Paired mutations in an antibody Fv against a bacterial CRM domain-containing protein

Target, a bacterial CRM domain-containing protein: MTQLKGFQRKYLRELAHSLKPVVSIGQKGITDAVIRTIDEALDTHELIKLKLLAFKEKDQKKEIIERIEVENKCEVAGTIGHTAILFRQHQDPEKRKITLP

Starting Fv, with heavy (HC) and light (LC) chains each numbered sequentially: VH: EVKLVESGGGLVKPGGSLKLSCAASGFTLRIFSISWVRQTPEKRLEWVATIDGLGGNIYSLDSVKGRFTFFRDNARNTLYLQMSSLRSEDTAMYFCSRKQTRDYEDYWGQGTLVTVSS VL: DVLMTQTPLSLPVGLGDQASISCRSSQSLVSEYGVTELEWYLQKPGQSPKLLIYKLSNRKSGVPDRFSGSGSGTDFTLKISRVEAEDLGVYYCFQNLDDPYTFGGGTKLEIK

This is the structural model for those sequences.
Amino acid sequence: MTQLKGFQRKYLRELAHSLKPVVSIGQKGITDAVIRTIDEALDTHELIKLKLLAFKEKDQKKEIIERIEVENKCEVAGTIGHTAILFRQHQDPEKRKITLP
Amino acid sequence: EVKLVESGGGLVKPGGSLKLSCAASGFTLRIFSISWVRQTPEKRLEWVATIDGLGGNIYSLDSVKGRFTFFRDNARNTLYLQMSSLRSEDTAMYFCSRKQTRDYEDYWGQGTLVTVSS
Amino acid sequence: DVLMTQTPLSLPVGLGDQASISCRSSQSLVSEYGVTELEWYLQKPGQSPKLLIYKLSNRKSGVPDRFSGSGSGTDFTLKISRVEAEDLGVYYCFQNLDDPYTFGGGTKLEIK
Repeated sequence: MTQLKGFQRKYLRELAHSLKPVVSIGQKGITDAVIRTIDEALDTHELIKLKLLAFKEKDQKKEIIERIEVENKCEVAGTIGHTAILFRQHQDPEKRKITLP
Repeated sequence: EVKLVESGGGLVKPGGSLKLSCAASGFTLRIFSISWVRQTPEKRLEWVATIDGLGGNIYSLDSVKGRFTFFRDNARNTLYLQMSSLRSEDTAMYFCSRKQTRDYEDYWGQGTLVTVSS
Repeated sequence: DVLMTQTPLSLPVGLGDQASISCRSSQSLVSEYGVTELEWYLQKPGQSPKLLIYKLSNRKSGVPDRFSGSGSGTDFTLKISRVEAEDLGVYYCFQNLDDPYTFGGGTKLEIK
């Protein structure tokens, strides 16, 4: 995956501030259905927000995010409280909605 | 290269038990969901279970709940299916499979045959 | 459970003919993002099933363009415009929107 630079992550976090979460992930963790929903949302929006509910340990949240990054071939722009901000640029340059600084 | 190999099939009487293995190579099993799919002698395909990676959920057909138990041995990069209280309708070729979400590459083993017969 | 009804059960064709396989679901397969979660698999004799079509109409890499998928939320069709010998085998539709995930009963494509 292309690694985002710090200022790009900050830009994406700022852009994502007003977004509503597309998916909430509870104690059951992440399912194939949730992974597919994330893929569809990234293709549509490029920048999305997830809600990560009821995880008591940092390691659990980190493992969920790692799986998402691997499965969806996307990058994490940041985590804020119980949310994760994901980015994946559209493969077709004509369909891209977000320009990175 | 990604590869899945099933083993452990055989002939067993109704009420008996078998343990199937799905050995993975070319990827780290711990991270990914793996599915068991079976094919009956009539060539019908049935999804049996999906075992989520990273300590996630196990989803299975109601008809196998309580009889089939699934677990991962990450050190051996192998997924196991422990079958008990086997019935004639469990007779099938059992495949394990994985499908990559983003690029839709699918990986299947060659299957292992389970025959439940008196 | 989502019932997947496939017709015909057997489809004899001549080489070079068009083939059409129907699949019907008992409920809509359209996700919240408007994506139809319908797949087609081909199982050639002696082999494991392999994915051909995903998300209703997208061909997996390496699948010839003579294969096309189409349909609505509950009625789906796989077409093969010019059947070749390598296309023979059993075709299955599959939904992965709702668990338990379910296959159609299969359609055997065979030579007249």

All structures and outcomes here are a model's predictions, plausible but untested by experiment.

Mutant 1. HC D52N + LC Y33Q was predicted to be damaging relative to the starting design, the first incumbent. It removed an acid near target D32 and a ring lying against target T37, E40 and A41. No reliable pose emerged, leaving the cause uncertain.

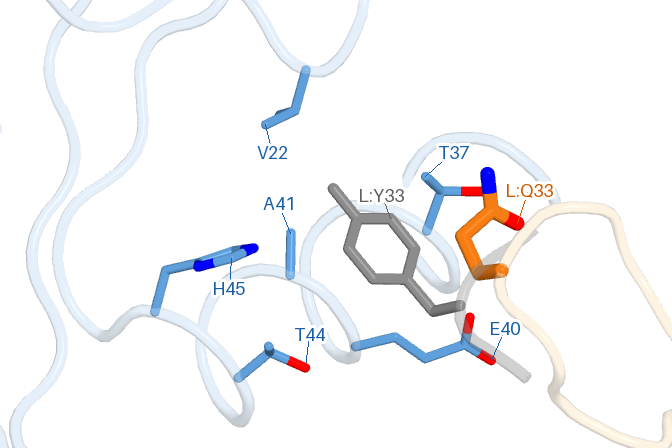
LC Y33Q is overlaid on the earlier pose near target T37, E40 and A41, with the old side chain gray, the new orange and target residues blue. Dashes in these pictures mark polar contacts in a single prediction; the text follows the consensus of the predictions, so the two can differ.

Mutant 2. Predicted binding was weaker with HC R30A + LC Y33H. Alanine could not keep the arginine's salt bridge to target E63, and histidine offered a smaller, more polar ring. Either might have mattered, but this complex could not be modelled confidently.

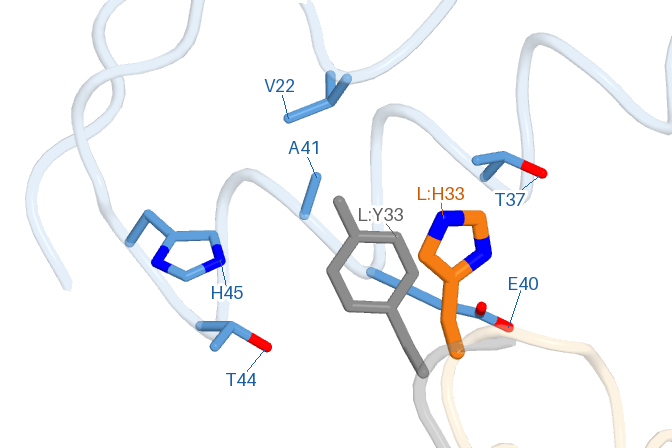
LC Y33H is overlaid on the earlier pose near target T37, E40 and A41.

Mutant 3. HC K99R + LC E37S gave much higher predicted affinity and became the incumbent. The serine made no lasting contact, but its substitution removed an acid beside target E40. HC R99 only grazed target E71, where lysine had lacked a steady partner. Relief of repulsion was a plausible cause, although neither mutation was tested alone.

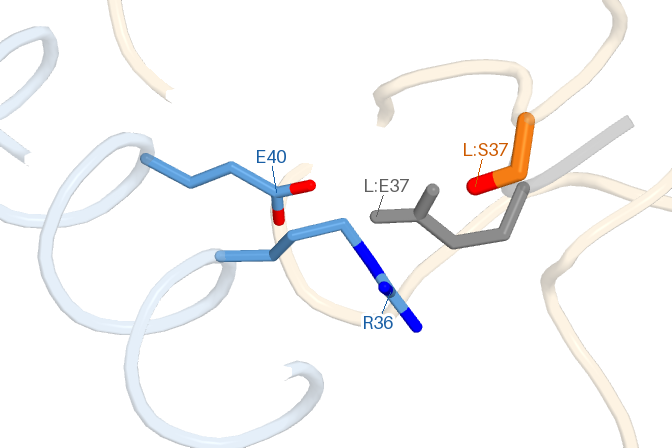
LC E37S is shown with target R36 and E40.

Mutant 4. HC F32Y + HC D52Q lowered predicted affinity. Glutamine replaced an acid near target D32 and hydrogen-bonded to the backbone of target I30. However, phenylalanine had rested against target R67, V70 and E71, whereas tyrosine kept only V70, suggesting that the added hydroxyl fitted poorly.

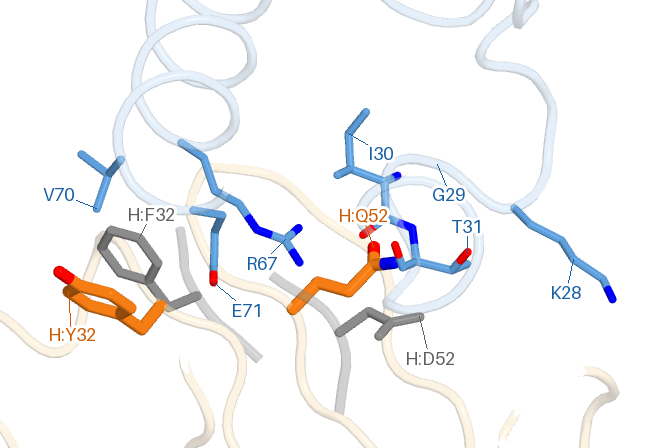
HC F32Y + HC D52Q is shown with target I30, R67, V70 and E71.

Mutant 5. HC I31Y + HC T101W was predicted to be damaging. Tyrosine lost isoleucine's contact with target E63. Tryptophan still touched target I35 and R36 and reached D32, but forfeited threonine's hydrogen bonds to target E71. Extra bulk may have been a poor exchange for a small polar group.

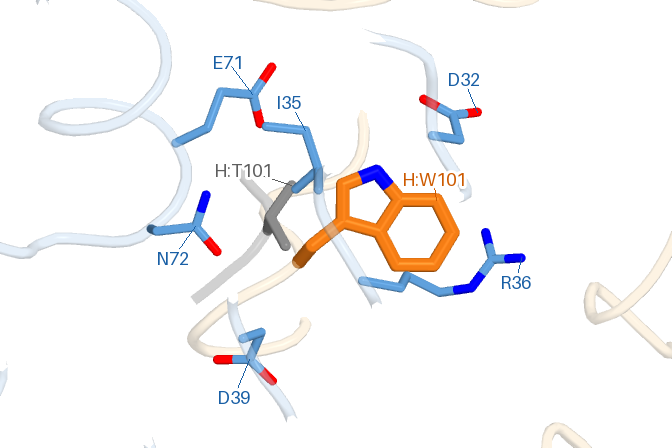
HC T101W is shown with target D32, I35, R36 and E71.

Mutant 6. With HC S33R + HC R102G, predicted binding was weaker. HC R33 exchanged serine's hydrogen bonds to target D32 and R67 for salt bridges to D32 and E71, while neighbouring HC F32 lost packing, perhaps through crowding. Glycine kept a backbone bond to target E71 but gave up salt bridges to target D39 and D43.

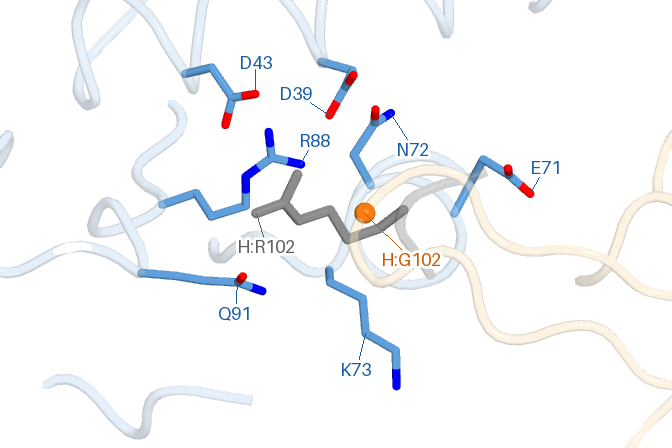
HC R102G is shown with target D39, D43 and E71.

Mutant 7. HC R102K + LC K55R was predicted to be strongly damaging. LC R55 preserved salt bridges to target D39 and D43, whereas HC K102 lost its own to that pair despite conserving the charge. The bridge from HC R98 to target E71 also disappeared, so the penalty may have reflected a wider disturbance.

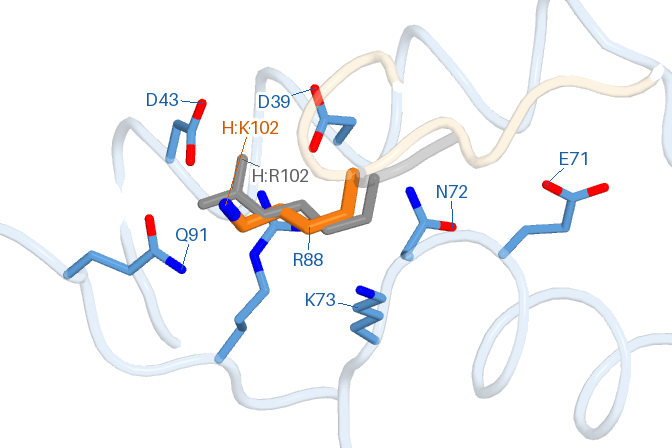
HC R102K is shown with target D39, D43, K73 and R88.

Mutant 8. LC S37R + LC N96L was predicted to be advantageous and was carried forward. Unlike serine, arginine reached the target, forming a salt bridge with E40 and a hydrogen bond with T37. These apparently outweighed its closeness to the positive target R36. Leucine still lay against R36 but lost asparagine's backbone hydrogen bond.

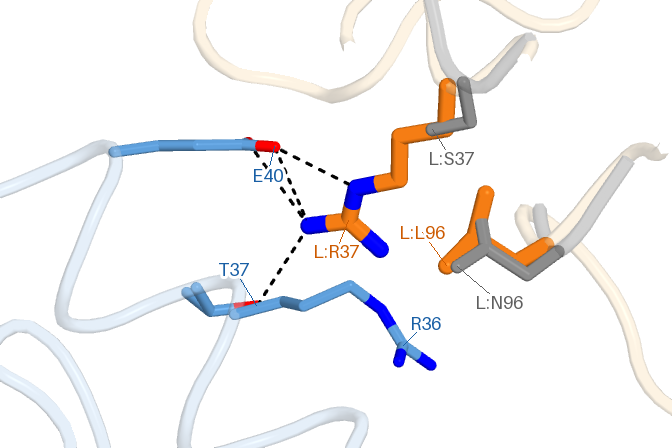
LC S37R + LC N96L is shown with target R36, T37 and E40.

Mutant 9. Predicted affinity was much lower for HC S33D + LC Y33F. Aspartate lost serine's hydrogen bonds to target D32 and R67, and both it and HC D52 now sat near target E71. Phenylalanine retained much of tyrosine's packing, making the clustered acids the likelier cause.

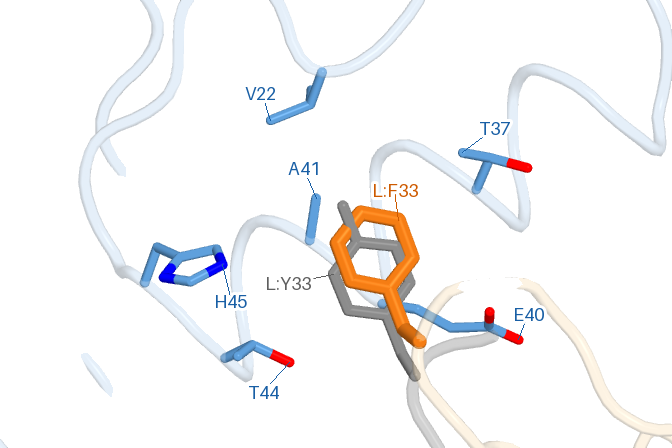
LC Y33F is shown with target V22, T37, E40 and A41.

Mutant 10. LC L96N + LC P100Y strengthened predicted binding and became the incumbent. The restored asparagine regained its backbone hydrogen bond to target R36. Tyrosine, like proline, had no steady target partner, but LC D98 gained a backbone bond to target R36 and LC D99 a hydrogen bond to target T31. Removing proline may have let the loop settle differently.

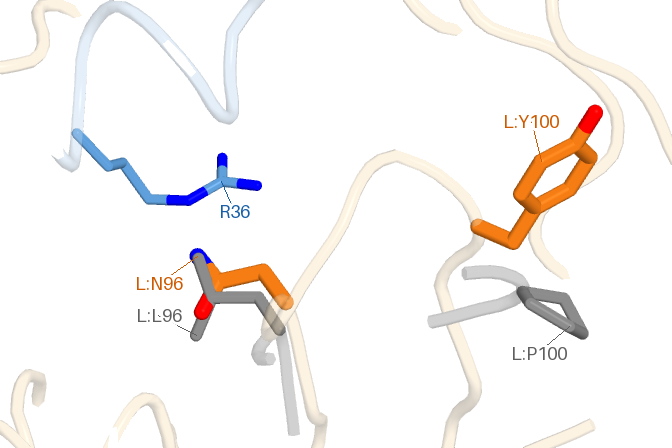
LC L96N + LC P100Y is shown with target R36.

Mutant 11. LC R37Q + LC D98G was predicted to be damaging. Glycine preserved the backbone bond to target R36. Glutamine reduced the salt bridge with target E40 to a hydrogen bond and lost target T37, suggesting that arginine's charge and reach mattered.

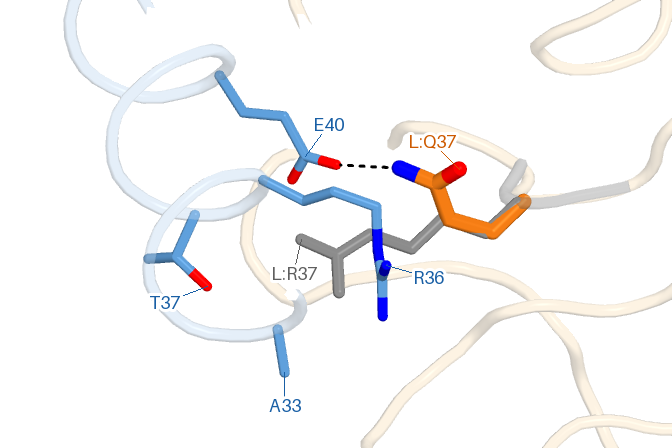
LC R37Q is shown with target R36, T37 and E40.

Mutant 12. Predicted binding was weaker for HC D103N + LC R37S. Asparagine only brushed target K73, and serine no longer engaged target R36, T37 or E40. Each mutation removed a salt bridge, so either could have contributed.

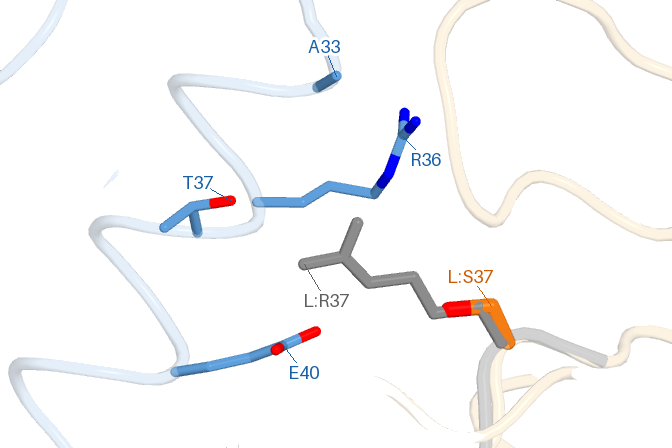
LC R37S is shown with target R36, T37 and E40.

Mutant 13. HC R102N + LC Y33H sharply lowered predicted affinity. Asparagine lost the bridges to target D39 and D43. Tyrosine had covered target T37, E40, A41 and T44, but histidine touched only E40. This reduced coverage of the helix may have added to the polar losses.

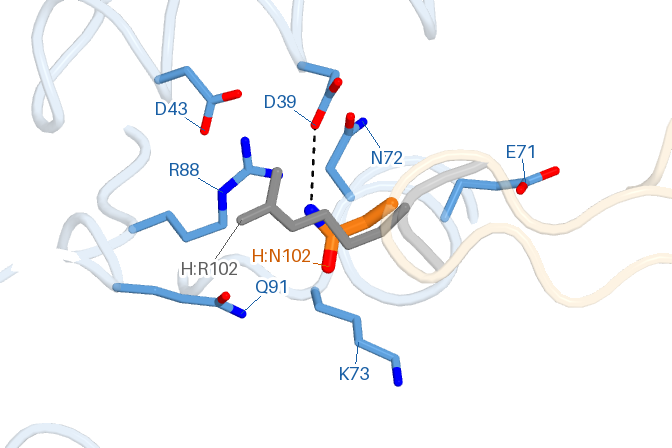
HC R102N is shown with target D39, D43, N72 and K73.

Mutant 14. HC G55S + LC L56V was predicted to be tolerated, and the incumbent stayed. Neither original residue had a lasting target contact; serine merely grazed target K28 and valine remained unengaged, consistent with peripheral positions.

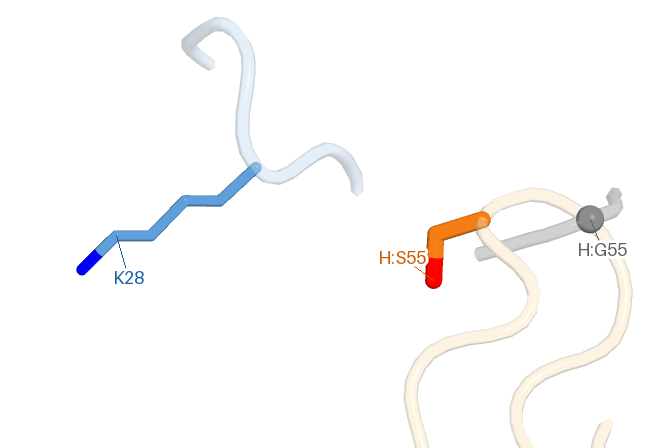
HC G55S is shown with target K28.

Mutant 15. LC D98Q + LC Y101H left predicted affinity about level and was not kept. Glutamine retained the backbone bond to target R36. Histidine largely lost tyrosine's packing and hydrogen bonding with that residue, suggesting these were dispensable.

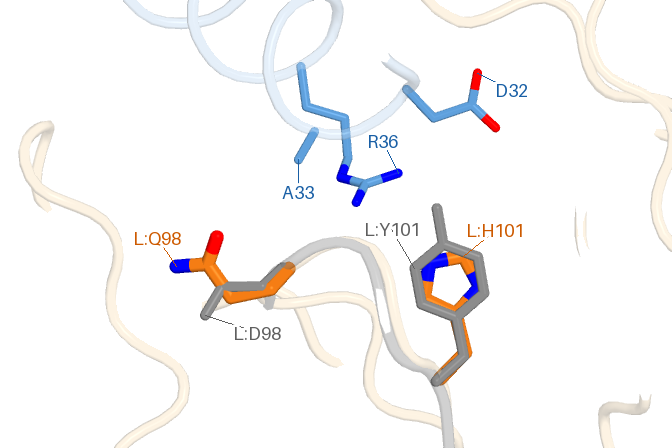
LC D98Q + LC Y101H is shown with target D32, A33 and R36.

Mutant 16. HC R102G + LC N96L was predicted to be tolerated, without displacing the incumbent. Leucine kept both contacts with target R36. Glycine again lost the bridges to target D39 and D43 while retaining the backbone bond to E71. A new hydrogen bond from HC Y104 to target D39 may have compensated, but the contacts did not fully explain the result.

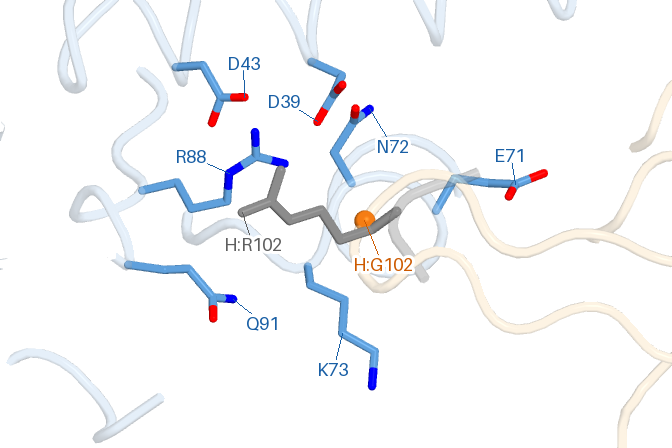
HC R102G is shown with target D39, D43 and E71.

Mutant 17. LC D98Y + LC Y101E weakened predicted binding. LC Y98 lost the backbone bond to target R36. Glutamate replaced the ring's contacts with a salt bridge to R36, but approached target D32, where repulsion may have offset the gain.

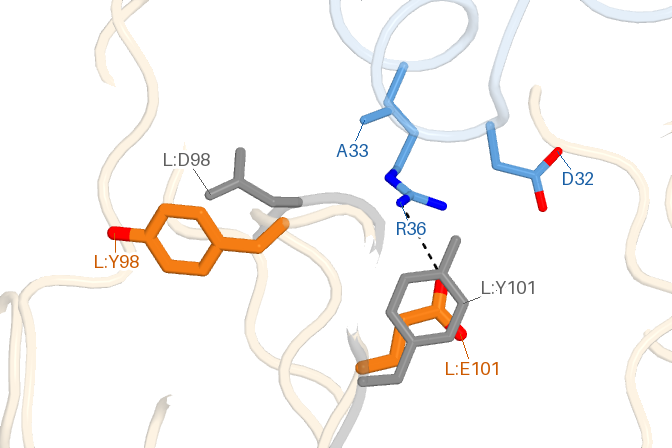
LC D98Y + LC Y101E is shown with target D32, A33 and R36.

Mutant 10 was the best design, with much stronger predicted binding than the start. Its net changes were HC K99R + LC E37R + LC P100Y.

Final Fv: VH: EVKLVESGGGLVKPGGSLKLSCAASGFTLRIFSISWVRQTPEKRLEWVATIDGLGGNIYSLDSVKGRFTFFRDNARNTLYLQMSSLRSEDTAMYFCSRRQTRDYEDYWGQGTLVTVSS VL: DVLMTQTPLSLPVGLGDQASISCRSSQSLVSEYGVTRLEWYLQKPGQSPKLLIYKLSNRKSGVPDRFSGSGSGTDFTLKISRVEAEDLGVYYCFQNLDDYYTFGGGTKLEIK

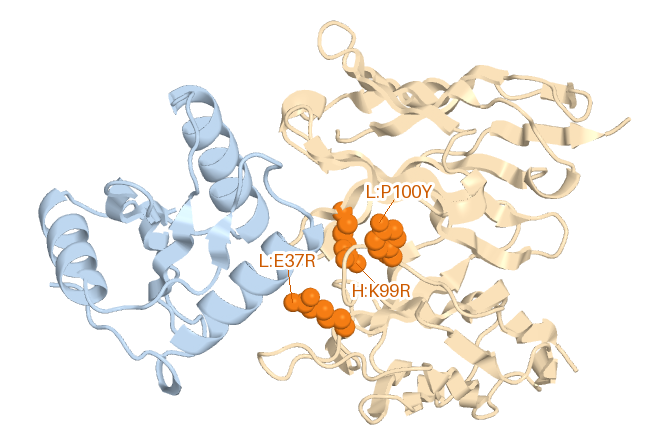
The final complex is shown with the target pale blue, the binder pale orange and the side chains of HC K99R + LC E37R + LC P100Y as orange spheres.

The predictions favored a long, positive side chain at LC 37, facing target T37 and E40, and tyrosine at LC 33 along the same helix. They also favored backbone bonds from LC 96 and 98 to target R36, seen with LC N96 and Y100 together. On the heavy chain, they favored phenylalanine at 32 against target V70, small hydroxyl residues at 33 and 101, and complementary charges at 30 and 103 for target E63 and K73. Arginine at HC 102 paired with target D39 and D43, though it was replaceable in one setting.

The predictions disfavored acids beside target E40 or E71, bulk at HC 33 or 101, and smaller polar residues at LC 33. Because mutations came in pairs, these single-position preferences remained inferences.